Side-chain preferences of a nanobody against a Hydrogenophaga protein

The target is a carboxypeptidase regulatory-like domain-containing protein from Hydrogenophaga, or possibly one domain of it. The site consists mainly of strands and their adjoining loops.

Target sequence: MPPFLSRPAARWAPVLLTGALAWPGLSSAHSLLLVCQPAADNMVQCKGEFSDGSDAAGMAVSVKAYDERVLAKGTLGGDSTWRFHPPEGEYFVRLEDGGEHSVEVDHTDVKP

Starting nanobody (VHH) sequence: QVQLVESGGGLVQPGGSLRLSCAASGFTFSNYRMTWVRQAPGKGPEWIADITSDGKFFRDDSTKGRFTISRDNAKNTLYLQMTSLKPEDTALYYCTAEPDVVSPDDEYSKYRGPGTQVTVSS

Modelled complex:
């Protein structure tokens, strides 16, 4: 889960050219967002997006048990959504890009 | 056995049109979300468009005004209508299929065809 950290309003920063460190502050870091809600026909629909509003179509998504067993998997569609029939018991949904971005939603956070 | 077989590719001049087909068998086509993907030599796969089991579709912005996805569930066939073709559209075009709704304990099933070559050249 990537943290969204930096917001250094106070800038007594040393000016210098430690320019290589510009990476953390250089671009708007964006984080992955995932919202899952109940849907018709005993389904759950999840929608992913990046915090900057760009879409997450095609990203890998899975439903996992707490012991990390994969119960279902797929990819977000062109509307950045994905639907599944929820398993019985405890689970979470994981959306990830195979790199530095991932986010999870626990089954208790699947809310209208 | 599952099959996806693309057809309709070929050599076409810039500005031309092609209609690609993806014929499906061996699974319940009407339950699957279908996708067109293209891959040019030396590049990674590029998503073009998808269409849900009930006919809602979405297209990549770069080809949105020129490419149209559709499906005919009665014929188990997916289509890609391409117009105003450019040399940059030269690629292998293939379809994929995934269940539109997934259930626990169902085996994951994602199918891909071998593709049809589209070459846009003067």
């Amino acid at each position: 889960m990537p943290p969204f950290l930096s917001r250094p309003a106070a800038r007594w920063a040393p000016v210098l050219l430690t320019g290589a460190l510009a990476w953390p502050g250089l671009s708007s870091a964006h984080s992955l967002l995932l919202v899952c809600q109940p849907a018709a026909d005993n389904m759950v629909q999840c929608k992913g997006e990046f915090s900057d509003g760009s879409d997450a179509a095609g990203m890998a998504v899975s439903v996992k048990a707490y012991d990390e067993r994969v119960l279902a998997k797929g990819t977000l569609g062109g509307d950045s959504t994905w639907r599944f029939h929820p398993p019985e018991g405890e689970y979470f949904v994981r959306l990830e890009d195979g790199g530095e971005h991932s986010v999870e939603v626990d089954h208790t956070d699947v809310k209208p | 056995q599952v099959q996806l077989v693309e057809s309709g590719g070929g050599l076409v001049q810039p500005g031309g049109s092609l209609r690609l087909s993806c014929a499906a068998s061996g699974f319940t086509f009407s339950n699957y979300r279908m996708t067109w993907v293209r891959q040019a030599p030396g590049k990674g796969p590029e998503w073009i468009a998808d269409i849900t089991s009930d006919g809602k579709f979405f297209r990549d912005d770069s080809t949105k005004g020129r490419f149209t996805i559709s499906r005919d569930n009665a014929k188990n066939t997916l289509y890609l209508q391409m117009t105003s073709l450019k040399p940059e559209d030269t690629a292998l075009y293939y379809c994929t299929a995934e269940p539109d709704v997934v259930s626990p304990d169902d085996e994951y099933s994602k199918y891909r065809g071998p593709g049809t070559q589209v070459t846009v050249s003067s």

Numbering is sequential along each chain, with no antibody scheme applied. Every structure and binding outcome here is computed, not measured.

1. Q: In the starting design, our baseline, CDR3 residue Y108 rests against target K73 and G74. What does the mutation Y108→K do? A: Computed binding drops sharply, and the variant has no reliable pose. Lysine probably sacrifices a broad packing surface while bringing positive charge near target K73.

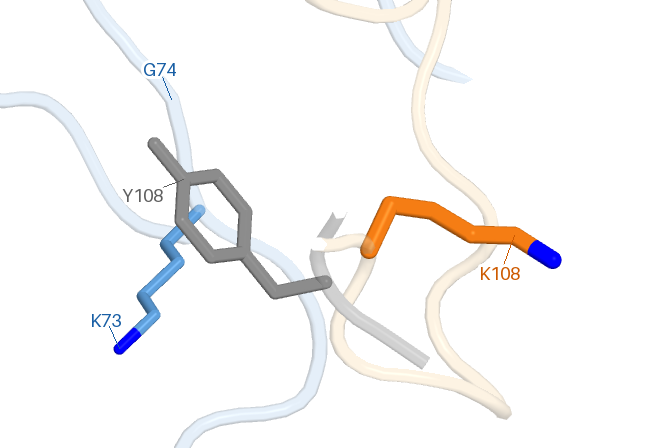
Y108→K beside target K73 and G74, with the old side chain gray, the new one orange and target residues blue. In every panel, a dashed line is a polar contact in that particular model; some don't hold up in repeat predictions, and the text doesn't count them.

2. Q: Binder E98, also in CDR3, hydrogen-bonds to target T75. How does E98→S compare? A: It comes out far behind in the prediction, with no dependable placement on the target. Serine can form hydrogen bonds too, but may be too short to make this one.

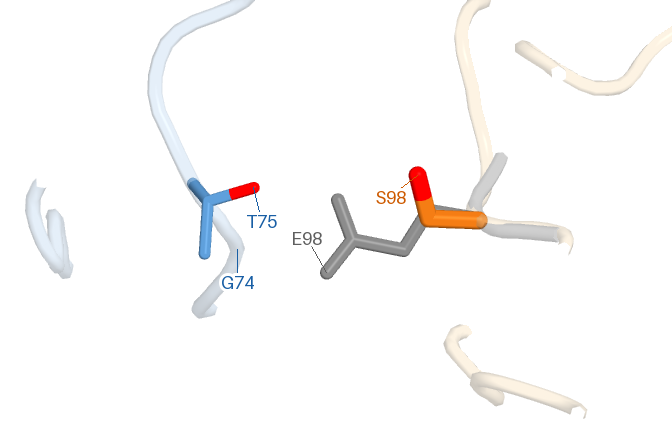
E98→S with target G74 and T75.

3. Q: Suppose E98→D and Y108→V come together, altering the binder's partners for target T75 and for K73 and G74, respectively. What follows? A: Computed binding falls steeply, and the pose is uncertain. Both side chains shrink, so lost reach is plausible, but neither mutation can be blamed alone.

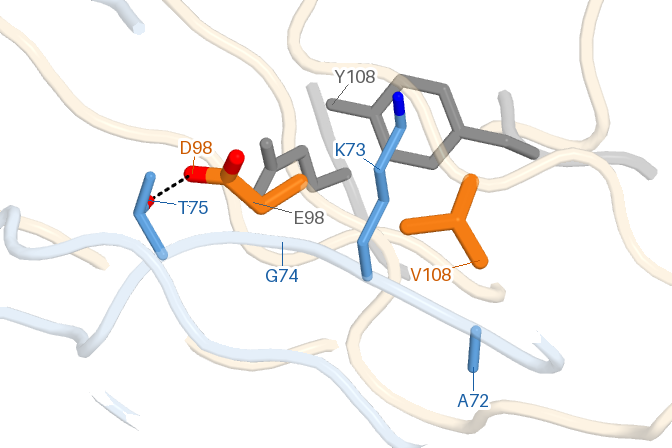
E98→D and Y108→V with target A72, K73, G74 and T75.

4. Q: S103 in CDR3 lies against target H85. Where does S103→D land? A: It comes out ahead in the prediction and becomes the baseline. D103 still touches H85, while binder P104 gains contact with target A72 and binder R33 loses a hydrogen bond to target T75. A carboxylate may suit the neighboring histidine, though no new bond shows this.

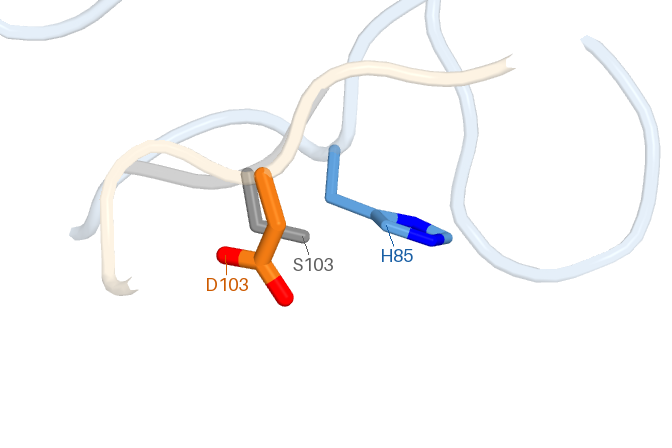
S103→D with target H85.

5. Q: Binder V101 nestles among target M43, R83, F84 and H85, and binder D103 also meets H85. What about V101→F with D103→Y? A: The variant falls far behind in the prediction and cannot be placed with confidence. Two large rings may crowd this stretch of CDR3, although their separate effects are unknown.

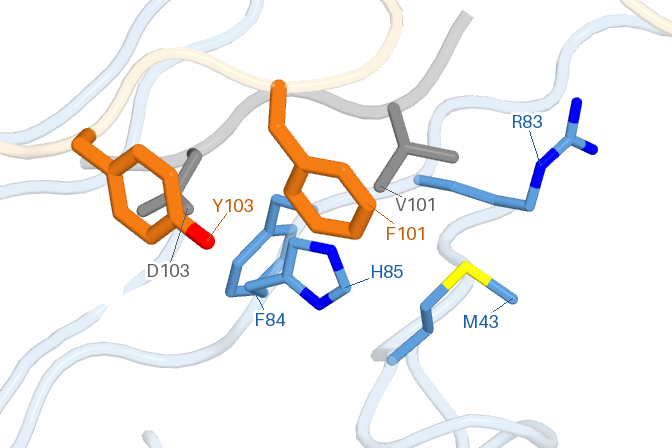
V101→F and D103→Y with target M43, R83, F84 and H85.

6. Q: F58 in CDR2 covers target loop residues G78 and D79. Does F58→Y make a difference? A: Computed binding is about level, so the baseline keeps F58. Tyrosine touches the same residues, suggesting that the ring does the work and the hydroxyl adds little.

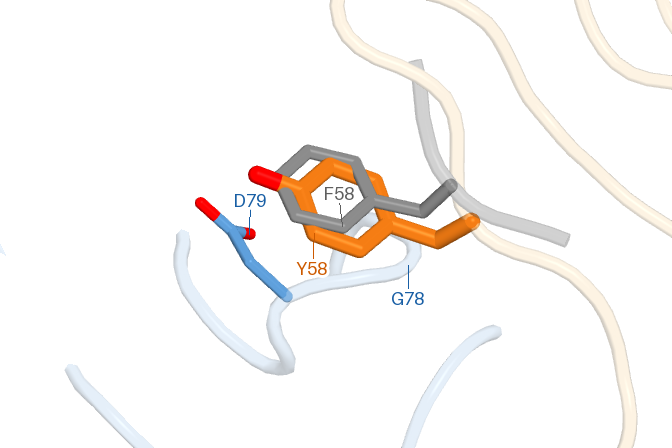
F58→Y with target G78 and D79.

7. Q: T52 in CDR2 has no consistent contact with the target. What happens with T52→Y? A: Computed binding goes up, and Y52 joins the baseline. It lies against target D79 and hydrogen-bonds to it, apparently spanning a gap that threonine cannot. Elsewhere, binder W47 gains contact with target A57, while binder V102 and Y108 lose touch with target A72 and G74, respectively.

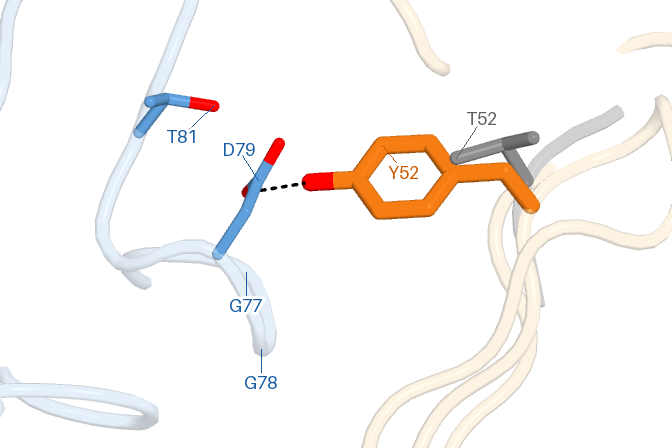
T52→Y with target G77, G78, D79 and T81.

8. Q: In CDR3, Y108 now rests on target K73, and K110 only grazes target T75. How do Y108→W and K110→E fare together? A: The pair comes out ahead in the prediction, and both enter the baseline. W108 stays on K73, and E110 meets target P2. The framework also gains contacts near the target's N-terminus: binder V37 touches L5, and binder P45 and W47 hydrogen-bond through their backbones to S6. The larger ring, the charge reversal or both could be responsible.

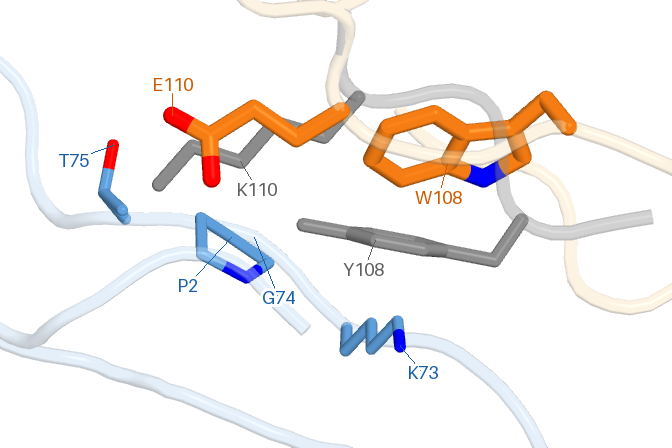
Y108→W and K110→E with target P2, K73, G74 and T75.

9. Q: D50 in CDR2 touches target G77 and hydrogen-bonds to the backbone of G78. What does the extra methylene of D50→E do? A: Computed binding goes down a long way. E50 keeps both contacts, and binder K56 even gains a salt bridge to target D79. However, binder R33 leaves target G77, and binder W47 loses its contact with target A57 and its bond to S6. The longer side chain may disturb the fit of its neighbors.

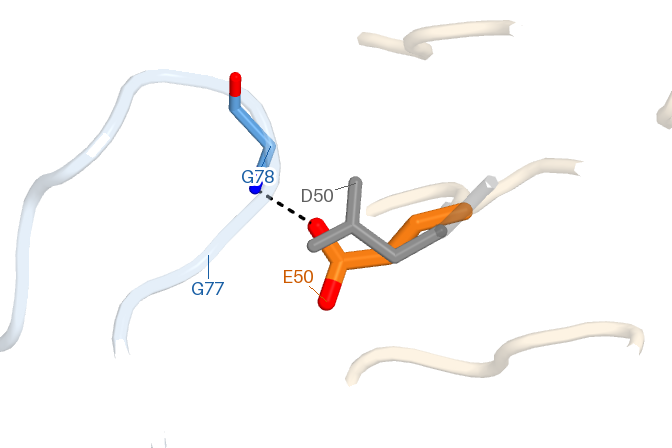
D50→E with target G77 and G78.

10. Q: Binder F58 sits on target G78 and D79, and binder W108 on target K73. What is the effect of F58→T plus W108→L? A: The prediction puts this variant far behind, without a trustworthy pose. Removing both aromatic faces probably costs packing, but the share due to each is unresolved.

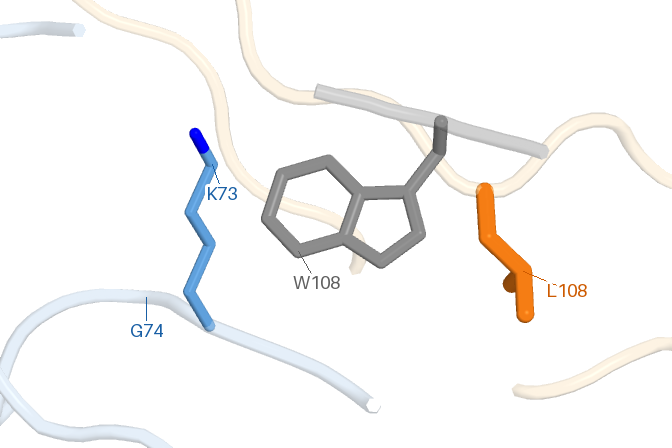
W108→L with target K73 and G74.

11. Q: Binder F58 still contacts target G78 and D79, with binder Y52 now sharing D79. How does F58→Y do in this setting? A: The prediction is essentially a tie, and F58 stays. Y58 preserves the loop contacts, so either ring seems adequate. Binder W47 and D60 lose their contacts with target R7, including a salt bridge, at no evident cost.

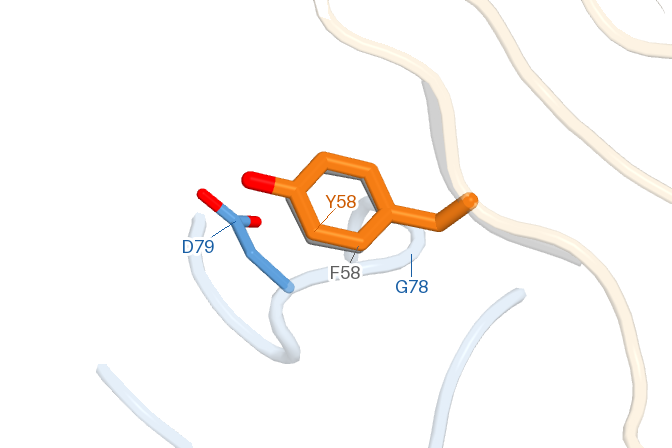
F58→Y beside target G78 and D79.

12. Q: Binder E98 now touches target G74 and hydrogen-bonds to T75 and W82, while binder P104 fits against target L71, A72, H85 and P87. What comes of E98→T with P104→N? A: Computed binding goes down. T98 only brushes W82, and N104 scarcely reaches H85. The pose shifts, and although new hydrogen bonds form elsewhere, framework contacts with target L5 and S6 are lost. Losing either glutamate's reach or proline's rigid ring could explain the decline.

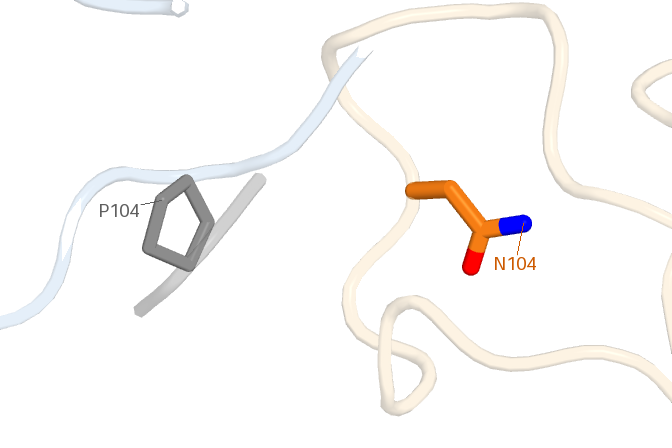
A close-up of binder P104→N.

13. Q: D100 in CDR3 forms a salt bridge with target R83 in the starting design but makes only glancing contact in the baseline. What should we expect from D100→T? A: It comes out far behind in the prediction. The nanobody adopts a different pose, with T100 hydrogen-bonding to target H85. Aspartate may help through its charge or by shaping CDR3, but its direct contacts do not explain so large an effect.

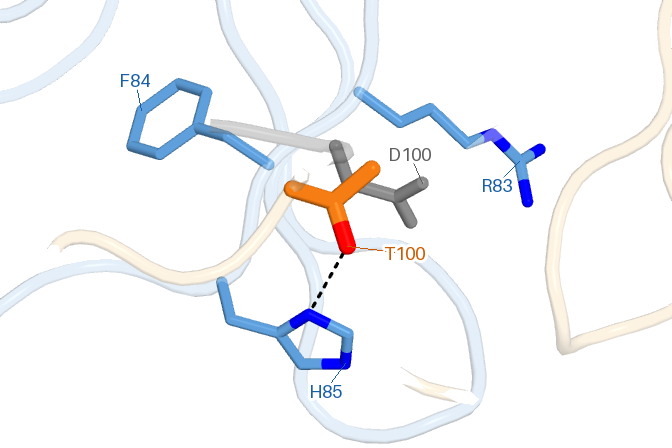
D100→T with target R83, F84 and H85.

14. Q: Binder Y52 leans on target D79 and hydrogen-bonds to it. What happens when Y52→F removes the hydroxyl? A: There is a large drop in computed binding. The pose shifts, F52 settles on target G77, and binder D50 loses its contact there. The hydroxyl likely holds the ring toward D79.

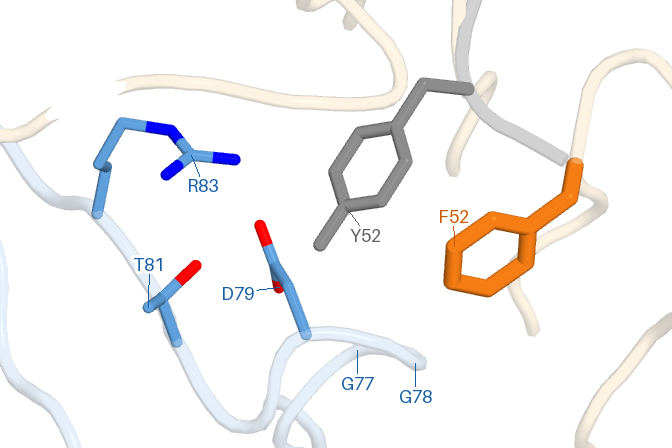
Y52→F with target G77, G78, D79, T81 and R83.

15. Q: And what about Y52→S, which trades that same partner of target D79 for a small side chain with a hydroxyl? A: It comes out behind in the prediction, though less so than phenylalanine. S52 makes no lasting target contact, presumably because its hydroxyl cannot reach. A ring without its hydrogen bond may be more disruptive here than an empty space.

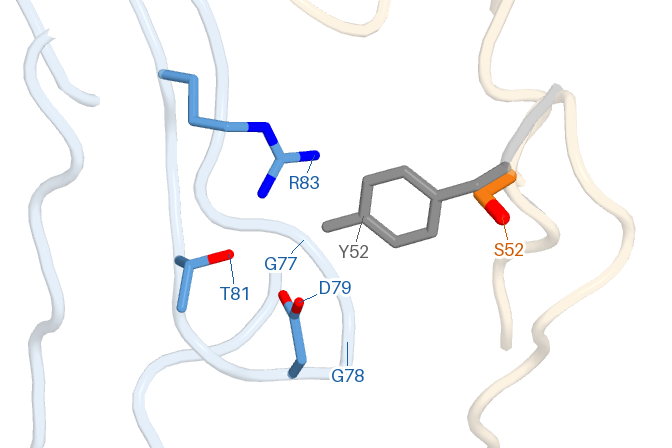
Y52→S with target G77, G78, D79, T81 and R83.

16. Q: Binder F58 spans target G78 and D79. Where does F58→S leave the design? A: Computed binding declines. S58 touches G78 alone, and framework contacts with target L5 and S6 disappear. Since tyrosine is tolerated, the missing aromatic ring is the likely cause.

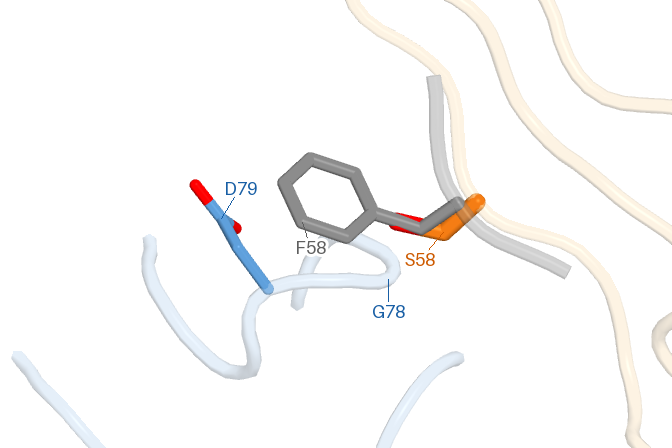
F58→S with target G78 and D79.

The best design overall is variant 8, which carries T52→Y, S103→D, Y108→W and K110→E. It comes out far ahead of the start in the prediction, with a confidently modelled interface.

Final sequence: QVQLVESGGGLVQPGGSLRLSCAASGFTFSNYRMTWVRQAPGKGPEWIADIYSDGKFFRDDSTKGRFTISRDNAKNTLYLQMTSLKPEDTALYYCTAEPDVVDPDDEWSEYRGPGTQVTVSS

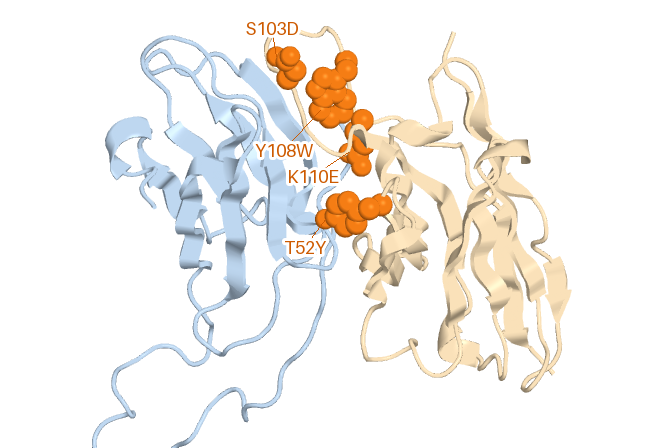
The final complex, with the target pale blue, the binder pale orange and side chains that differ from the start as orange spheres.

What does this target want from a binder? At the target's G77–D79 loop, the predictions favor a CDR2 with a short aspartate at 50, tyrosine's ring and hydroxyl at 52, and either phenylalanine or tyrosine at 58.

Along the target's strands, they favor a CDR3 with glutamate at 98 reaching target T75 and W82, aspartates at 100 and 103, and an aromatic residue at 108 against target K73. Binder W108 and E110 are supported only as a pair, and compact V101 and rigid P104 are replaced only alongside other mutations. Binder V102 pairs its backbone with target R83 and H85, and framework W47 reaches both the target's loop and its N-terminal segment, but neither is varied.

The predictions argue against lengthening binder position 50, removing the hydroxyl or ring at 52, stripping the ring from 58 or 108, shortening 98, putting threonine at 100, or placing bulky rings at 101 and 103 together.